# Shaping a nanobody against an ArsR/SmtB transcription factor

An arginine projects from a helix of the target, an ArsR/SmtB family transcription factor from Spirosoma sp. KNUC1025. Its long stem offers a surface for packing, and its charged tip can donate hydrogen bonds. Two loops of the starting nanobody meet at this residue. All structures and outcomes here are computed, with no affinity measured.

Target sequence: MSSPLKDVKVGKTAALLKSIAHPIRLRILLALTKKSGITVSALQGQLQVELTQLSRYLKLMAGQGILRRRRKGNEIYYSIANDALQKALTVFIAQQE

Starting nanobody: QVQLQESGGGLVQAGGSLRLSCAASGSIDDNWIFGWYRQAPGKQRELVAVIDDDIPNYADSVKGRFTISRDNAKNTVYLQMDSLRPEDTAVYYCNALHVADEKADYWGQGTQVTVSS

Here is the predicted structure of the unmutated complex.
């Protein structure tokens, strides 16, 4: 089971977990588990985070492969990039008191 | 690492228009978020508009009157301000944030916009 390729996958997983262990980024993910395909302005109204910082976090997370961004007209819609991550986050959140 | 210089401010009558420019020095690519902020005397600085690639988002107070745009070939961000009101009087600041580098948060020195009634 231990190989250089497995060490690379563990490293990528650790980087992902480190990236989402951030209060604002996690709040973004929580909002997106409840409704997929949300614009920056809709998220801003829900999270009350300044638009510039919110835009930065969303673009960063899309570049990391955590979120998918889809341009539709003059807006960008964000969703969680894969179903496995979304399911894991949904279960994790359900365990919180 | 990135320097921002605003221009285009001035005195204008209410109902008039101005176009602000923000010239960025250095290598600017798709990893940057640009914004315009303003600060009126005695007030806190507030967001006016932000642009991600070519997609804008606006503060409610300026929607429909202001337009942010970006010309990548010139490394310049614009703020077209139409239907100006005396309440728009402020120093306007350009801001650039790097997506991945939290310390890369740059501001221009500002340009004064004064709207007379």

Numbering runs sequentially along each chain, with no antibody scheme. The arginine is the target's Arg56, approached by the binder's CDR1 and CDR3. CDR2 reaches the target's Lys59, Arg69 and Arg71, while framework residues meet its Glu50, Leu51 and Thr52. Each trial changes the binder and is compared with the reference, the best design so far.

## Trial 1: Position 33

Alanine in place of Ile33 is predicted to weaken binding greatly. This CDR1 isoleucine rests against the target's Ser55 and Arg56, and the variant cannot be placed reliably. A methyl group is probably too short to fill the space beside the helix.

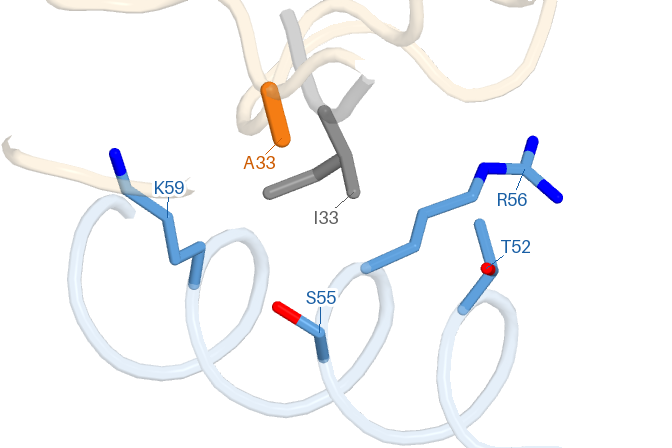
Alanine (orange) in place of Ile33 (gray), with target Ser55, Arg56 and their neighbours in blue. Dashes in these pictures mark polar contacts in a single prediction; the description keeps to bonds found in a majority of the models.

## Trial 2: Positions 30 and 97

With valine in place of Asp30 and glutamine in place of Leu97, predicted binding is reduced. In the reference, CDR1's Asp30 makes a backbone hydrogen bond with target Lys59, and CDR3's Leu97 lies against target Arg56. The variant's position is uncertain. Polar glutamine may suit the arginine's stem less well, but either change could be responsible.

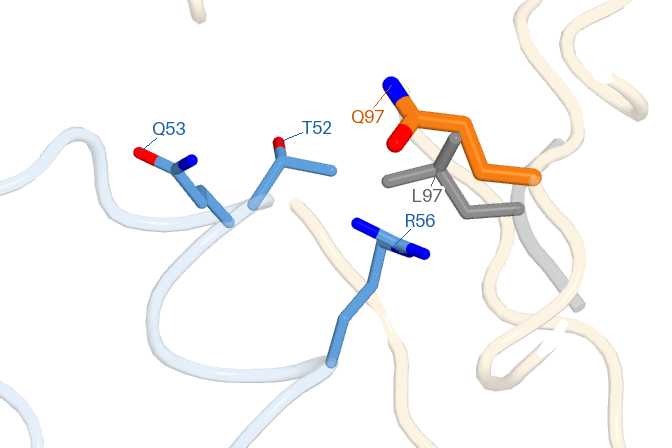
Glutamine in place of Leu97, beside target Thr52, Gln53 and Arg56.

## Trial 3: Positions 33 and 53

Leucine in place of Ile33, together with glutamate in place of Asp53, is predicted to strengthen binding. Leucine keeps the contact with target Ser55 and Arg56, offering the same nonpolar volume in a different shape. In CDR2, Asp53 forms salt bridges with target Lys59 and Arg69, whereas the longer glutamate pairs only with Lys59 in this model. These contacts do not explain the gain, and neither change is tested alone. Both enter the reference.

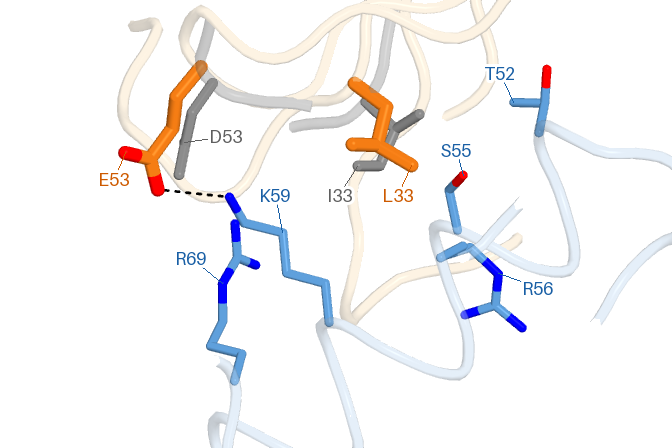
Leucine in place of Ile33 and glutamate in place of Asp53, with target Ser55, Arg56, Lys59 and Arg69.

## Trial 4: Position 100

Leucine in place of Ala100 leaves predicted binding essentially unchanged. Either side chain at this CDR3 position only grazes target Leu60, so the added nonpolar surface probably finds little to cover. The reference keeps alanine.

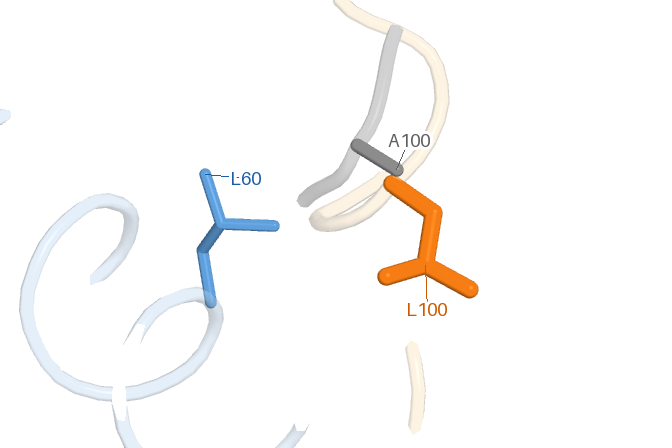
Leucine in place of Ala100, near target Leu60.

## Trial 5: Positions 98 and 100

With tyrosine in place of His98 and leucine in place of Ala100, predicted binding is improved. In the reference, His98 of CDR3 only brushes target Arg56; Tyr98 makes a backbone hydrogen bond with it, as histidine does in the starting design. Leu100 stays at the fringe of target Arg56 and Leu60. Because the leucine alone is neutral, the tyrosine appears to matter, by itself or in partnership, perhaps by settling the loop. Both changes are carried forward.

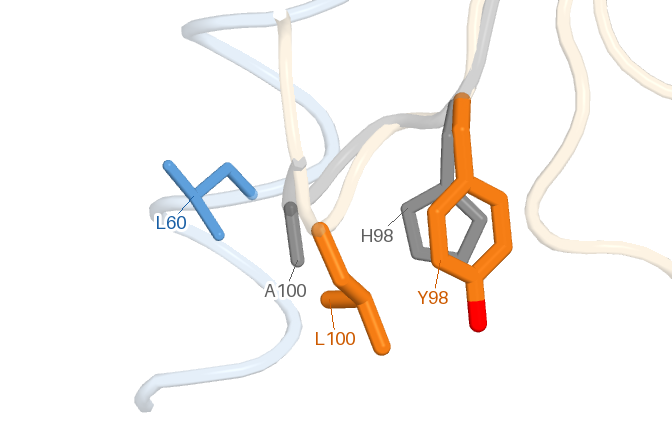
Tyrosine in place of His98 and leucine in place of Ala100, with target Leu60.

## Trial 6: Positions 50 and 101

Glutamine in place of Val50 and histidine in place of Asp101 sharply reduce predicted binding. CDR2's Val50 nestles against target Leu51 and Thr52, while CDR3's Asp101 hardly reaches target Arg56. No dependable complex emerges. A longer, polar side chain in the valine's seat is a plausible cause, though the histidine may contribute.

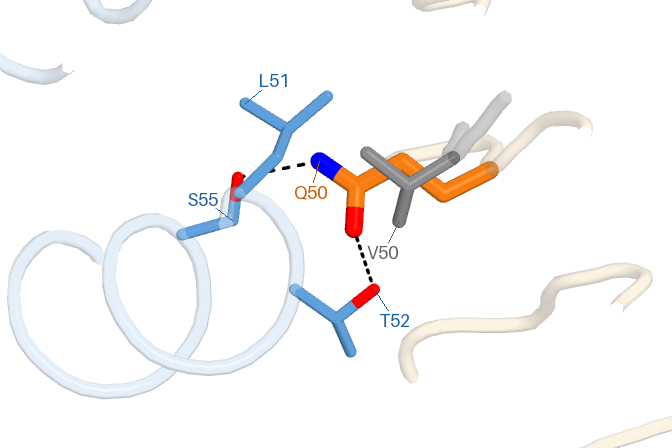
Glutamine in place of Val50, with target Leu51, Thr52 and Ser55.

## Trial 7: Positions 33 and 59

Serine in place of Leu33, paired with tryptophan in place of Ala59, is predicted to weaken binding severely. Leu33 covers target Ser55 and Arg56, and CDR2's Ala59 skims target Leu51. The variant has no trustworthy placement. Serine may leave the same gap suspected for alanine, but crowding by the tryptophan is also possible.

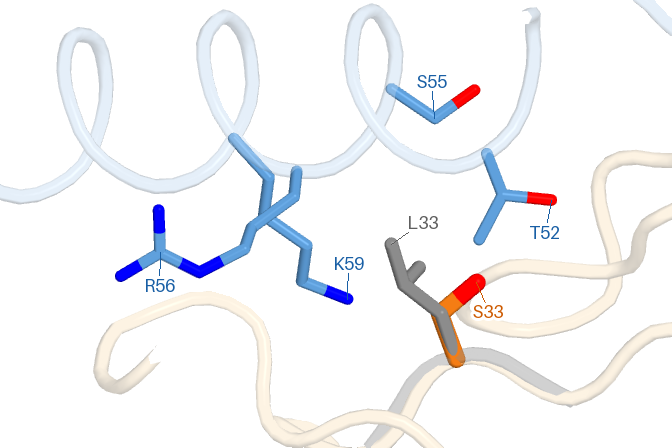
Serine in place of Leu33, overlaid on the reference pose beside target Ser55 and Arg56.

## Trial 8: Positions 30 and 33

With tyrosine in place of Asp30 and tryptophan in place of Leu33, predicted binding is greatly reduced. The reference residues supply a backbone hydrogen bond to target Lys59 and packing against target Ser55 and Arg56; the new contacts cannot be assigned with confidence. Two aromatic side chains may be more than CDR1 can fit against the helix.

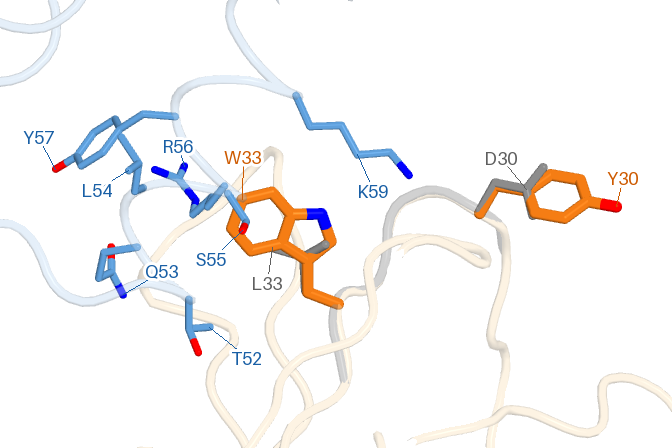
Tyrosine in place of Asp30 and tryptophan in place of Leu33, overlaid on the reference pose with target Ser55, Arg56 and Lys59.

## Trial 9: Position 99

Tyrosine in place of Val99 causes a large drop in predicted binding. This CDR3 valine makes a backbone hydrogen bond with target Arg56 and tucks against target Lys59 and Leu60. The variant finds no convincing arrangement, which suggests that the space suits a compact side chain better than a long aromatic one.

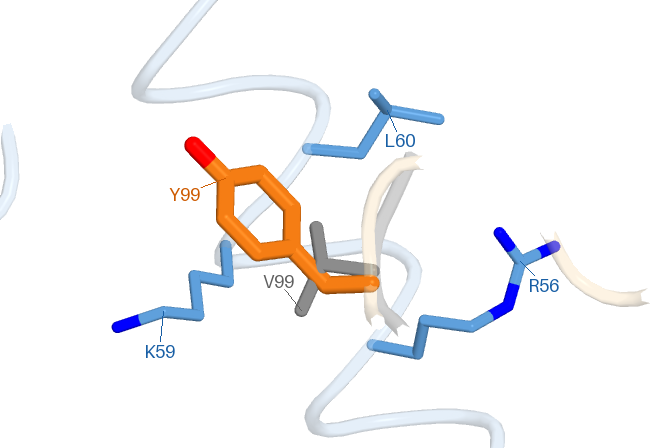
Tyrosine in place of Val99, with target Arg56, Lys59 and Leu60.

## Trial 10: Positions 52 and 102

Arginine in place of Asp52 and aspartate in place of Glu102 are predicted to weaken binding greatly. CDR2's Asp52 forms salt bridges with target Lys59 and Arg69, and CDR3's Glu102 forms one with target Arg56. The variant's geometry is unresolved. Arginine would face like charges, and the shorter aspartate might fall short of its partner; the trial cannot separate these effects.

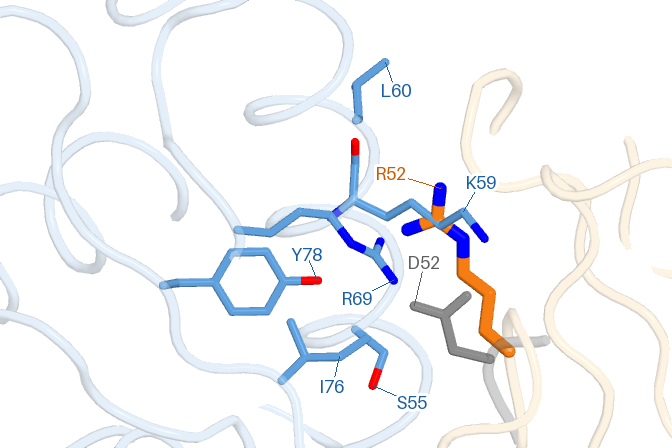
Arginine in place of Asp52, overlaid on the reference pose near target Lys59 and Arg69.

## Trial 11: Positions 55 and 95

With leucine in place of Ile55 and tyrosine in place of Asn95, predicted binding falls steeply. CDR2's Ile55 fits against target Arg71, Asn74, Glu75 and Ile76, whereas leucine meets only Arg69 and Ile76. In CDR3, Tyr95 presses against target Thr52, which asparagine scarcely reaches.

Elsewhere, the binder's Leu33 gains contact with target Lys59, but its Tyr37 and Leu47 lose their packing against target Glu50, and its Val50 parts from target Thr52. Either change may have shifted the whole binder.

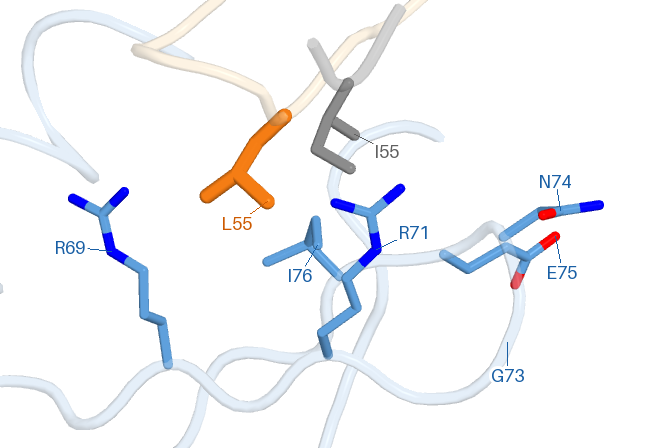
Leucine in place of Ile55, with target Arg69, Arg71, Asn74, Glu75 and Ile76.

## Trial 12: Position 50

Threonine in place of Val50 is predicted to weaken binding sharply. Valine sits against target Leu51 and Thr52, and the variant yields no reliable model of that contact. Threonine has nearly the same shape but exchanges a methyl for a hydroxyl, so the likely cost is burying a polar group.

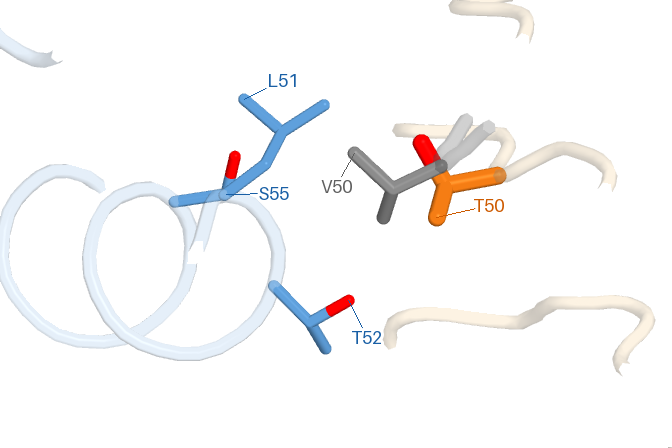
Threonine in place of Val50, beside target Leu51, Thr52 and Ser55.

## Trial 13: Positions 50 and 56

Isoleucine in place of Val50, along with phenylalanine in place of Pro56, leaves predicted binding much reduced. The valine contacts target Leu51 and Thr52, and the proline lightly touches target Asn74. Where the variant sits is unclear. The extra carbon of isoleucine may crowd the site, or losing proline's rigid ring may reshape CDR2.

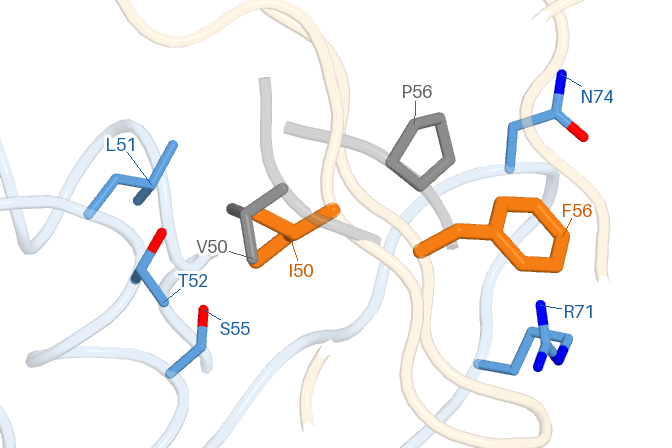
Isoleucine in place of Val50 and phenylalanine in place of Pro56, with target Leu51, Thr52 and Asn74.

## Trial 14: Positions 98 and 102

With phenylalanine in place of Tyr98 and leucine in place of Glu102, predicted binding is greatly reduced. Phe98 keeps the backbone hydrogen bond to target Arg56. Leu102 trades the salt bridge with that arginine for a backbone hydrogen bond and packing, and also meets target Leu60.

Across CDR3, Asp101 and Ala104 gain backbone hydrogen bonds to target Arg56, Val99 loses its own, and Leu97 reaches target Thr52. The new contacts may fail to repay the lost charge pair, although the missing tyrosine hydroxyl could also matter.

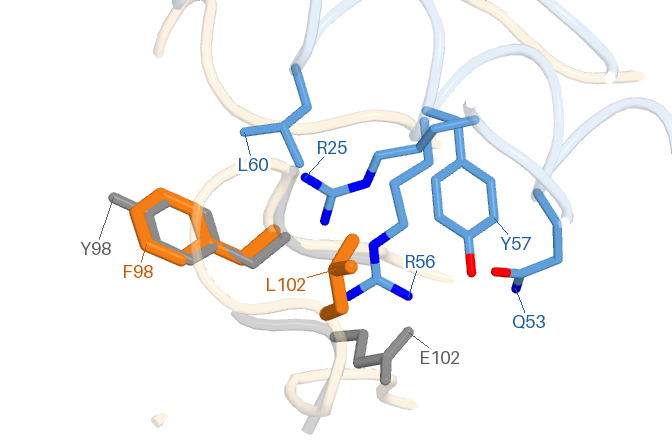
Phenylalanine in place of Tyr98 and leucine in place of Glu102, with target Arg56, Tyr57 and Leu60.

## Trial 15: Position 105

Asparagine in place of Asp105 is predicted to strengthen binding over the reference, still the design from trial 5. Neither residue at this CDR3 position keeps a lasting contact with the target, so contacts offer no explanation. Removing the charge might influence the loop's conformation. The change joins the reference.

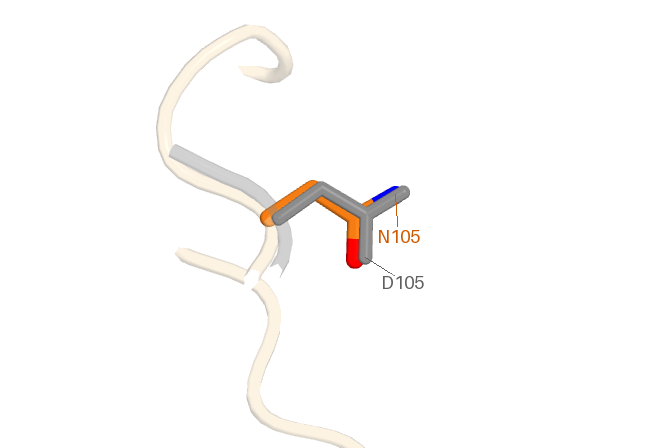
Asparagine in place of Asp105, with no target residue near enough to show.

## Trial 16: Positions 55 and 101

Leucine in place of Ile55 and tryptophan in place of Asp101 reduce predicted binding severely. Ile55 lies along target Arg71 and Asn74 through Ile76, while Asp101 is marginal to target Arg56. The variant cannot be positioned with confidence. Leucine at 55 also accompanies the loss in trial 11, hinting that isoleucine's branching matters, but it is never tested alone. Neither change is kept.

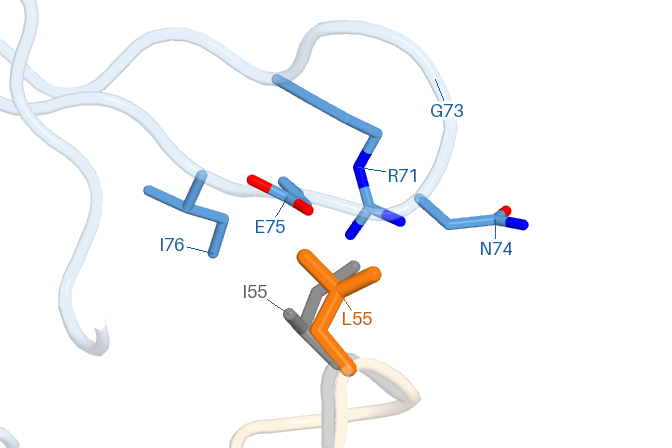
Leucine in place of Ile55, beside target Arg71, Asn74, Glu75 and Ile76.

## The resulting design

The best design is that of trial 15: QVQLQESGGGLVQAGGSLRLSCAASGSIDDNWLFGWYRQAPGKQRELVAVIDEDIPNYADSVKGRFTISRDNAKNTVYLQMDSLRPEDTAVYYCNALYVLDEKANYWGQGTQVTVSS

It carries Leu33, Glu53, Tyr98, Leu100 and Asn105. Its predicted binding is greatly improved over the start, and its interface is modelled with moderate confidence.

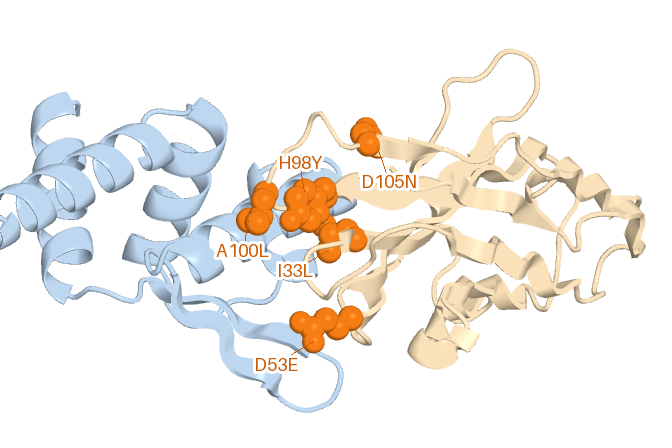
The final complex, with the target pale blue, the binder pale orange and side chains that differ from the start as orange spheres.

## What this target wants

The predictions favor acidic side chains opposite the target's basic ones. In the final model, the binder's Asp52 and Glu53 pair with target Lys59 and Arg69, its Asp54 with Arg71, and its Glu102 with Arg56. The binder also holds Arg56 through Leu97 and through backbone hydrogen bonds involving Tyr98 and Val99.

Among these charges, the predictions favor closely sized aliphatic residues on the binder: leucine at 33, valine at 50 and 99, and probably isoleucine at 55. Framework Tyr37 and Leu47 cover the patch around target Glu50, and away from the interface, asparagine is preferred to aspartate at 105.

The clearest changes to avoid, each predicted to be costly alone, are shrinking position 33 to alanine, adding a hydroxyl at 50 and enlarging 99 to tyrosine. Paired changes argue more tentatively against aromatic bulk at 30 and 33, a positive charge at 52 and the loss of glutamate at 102.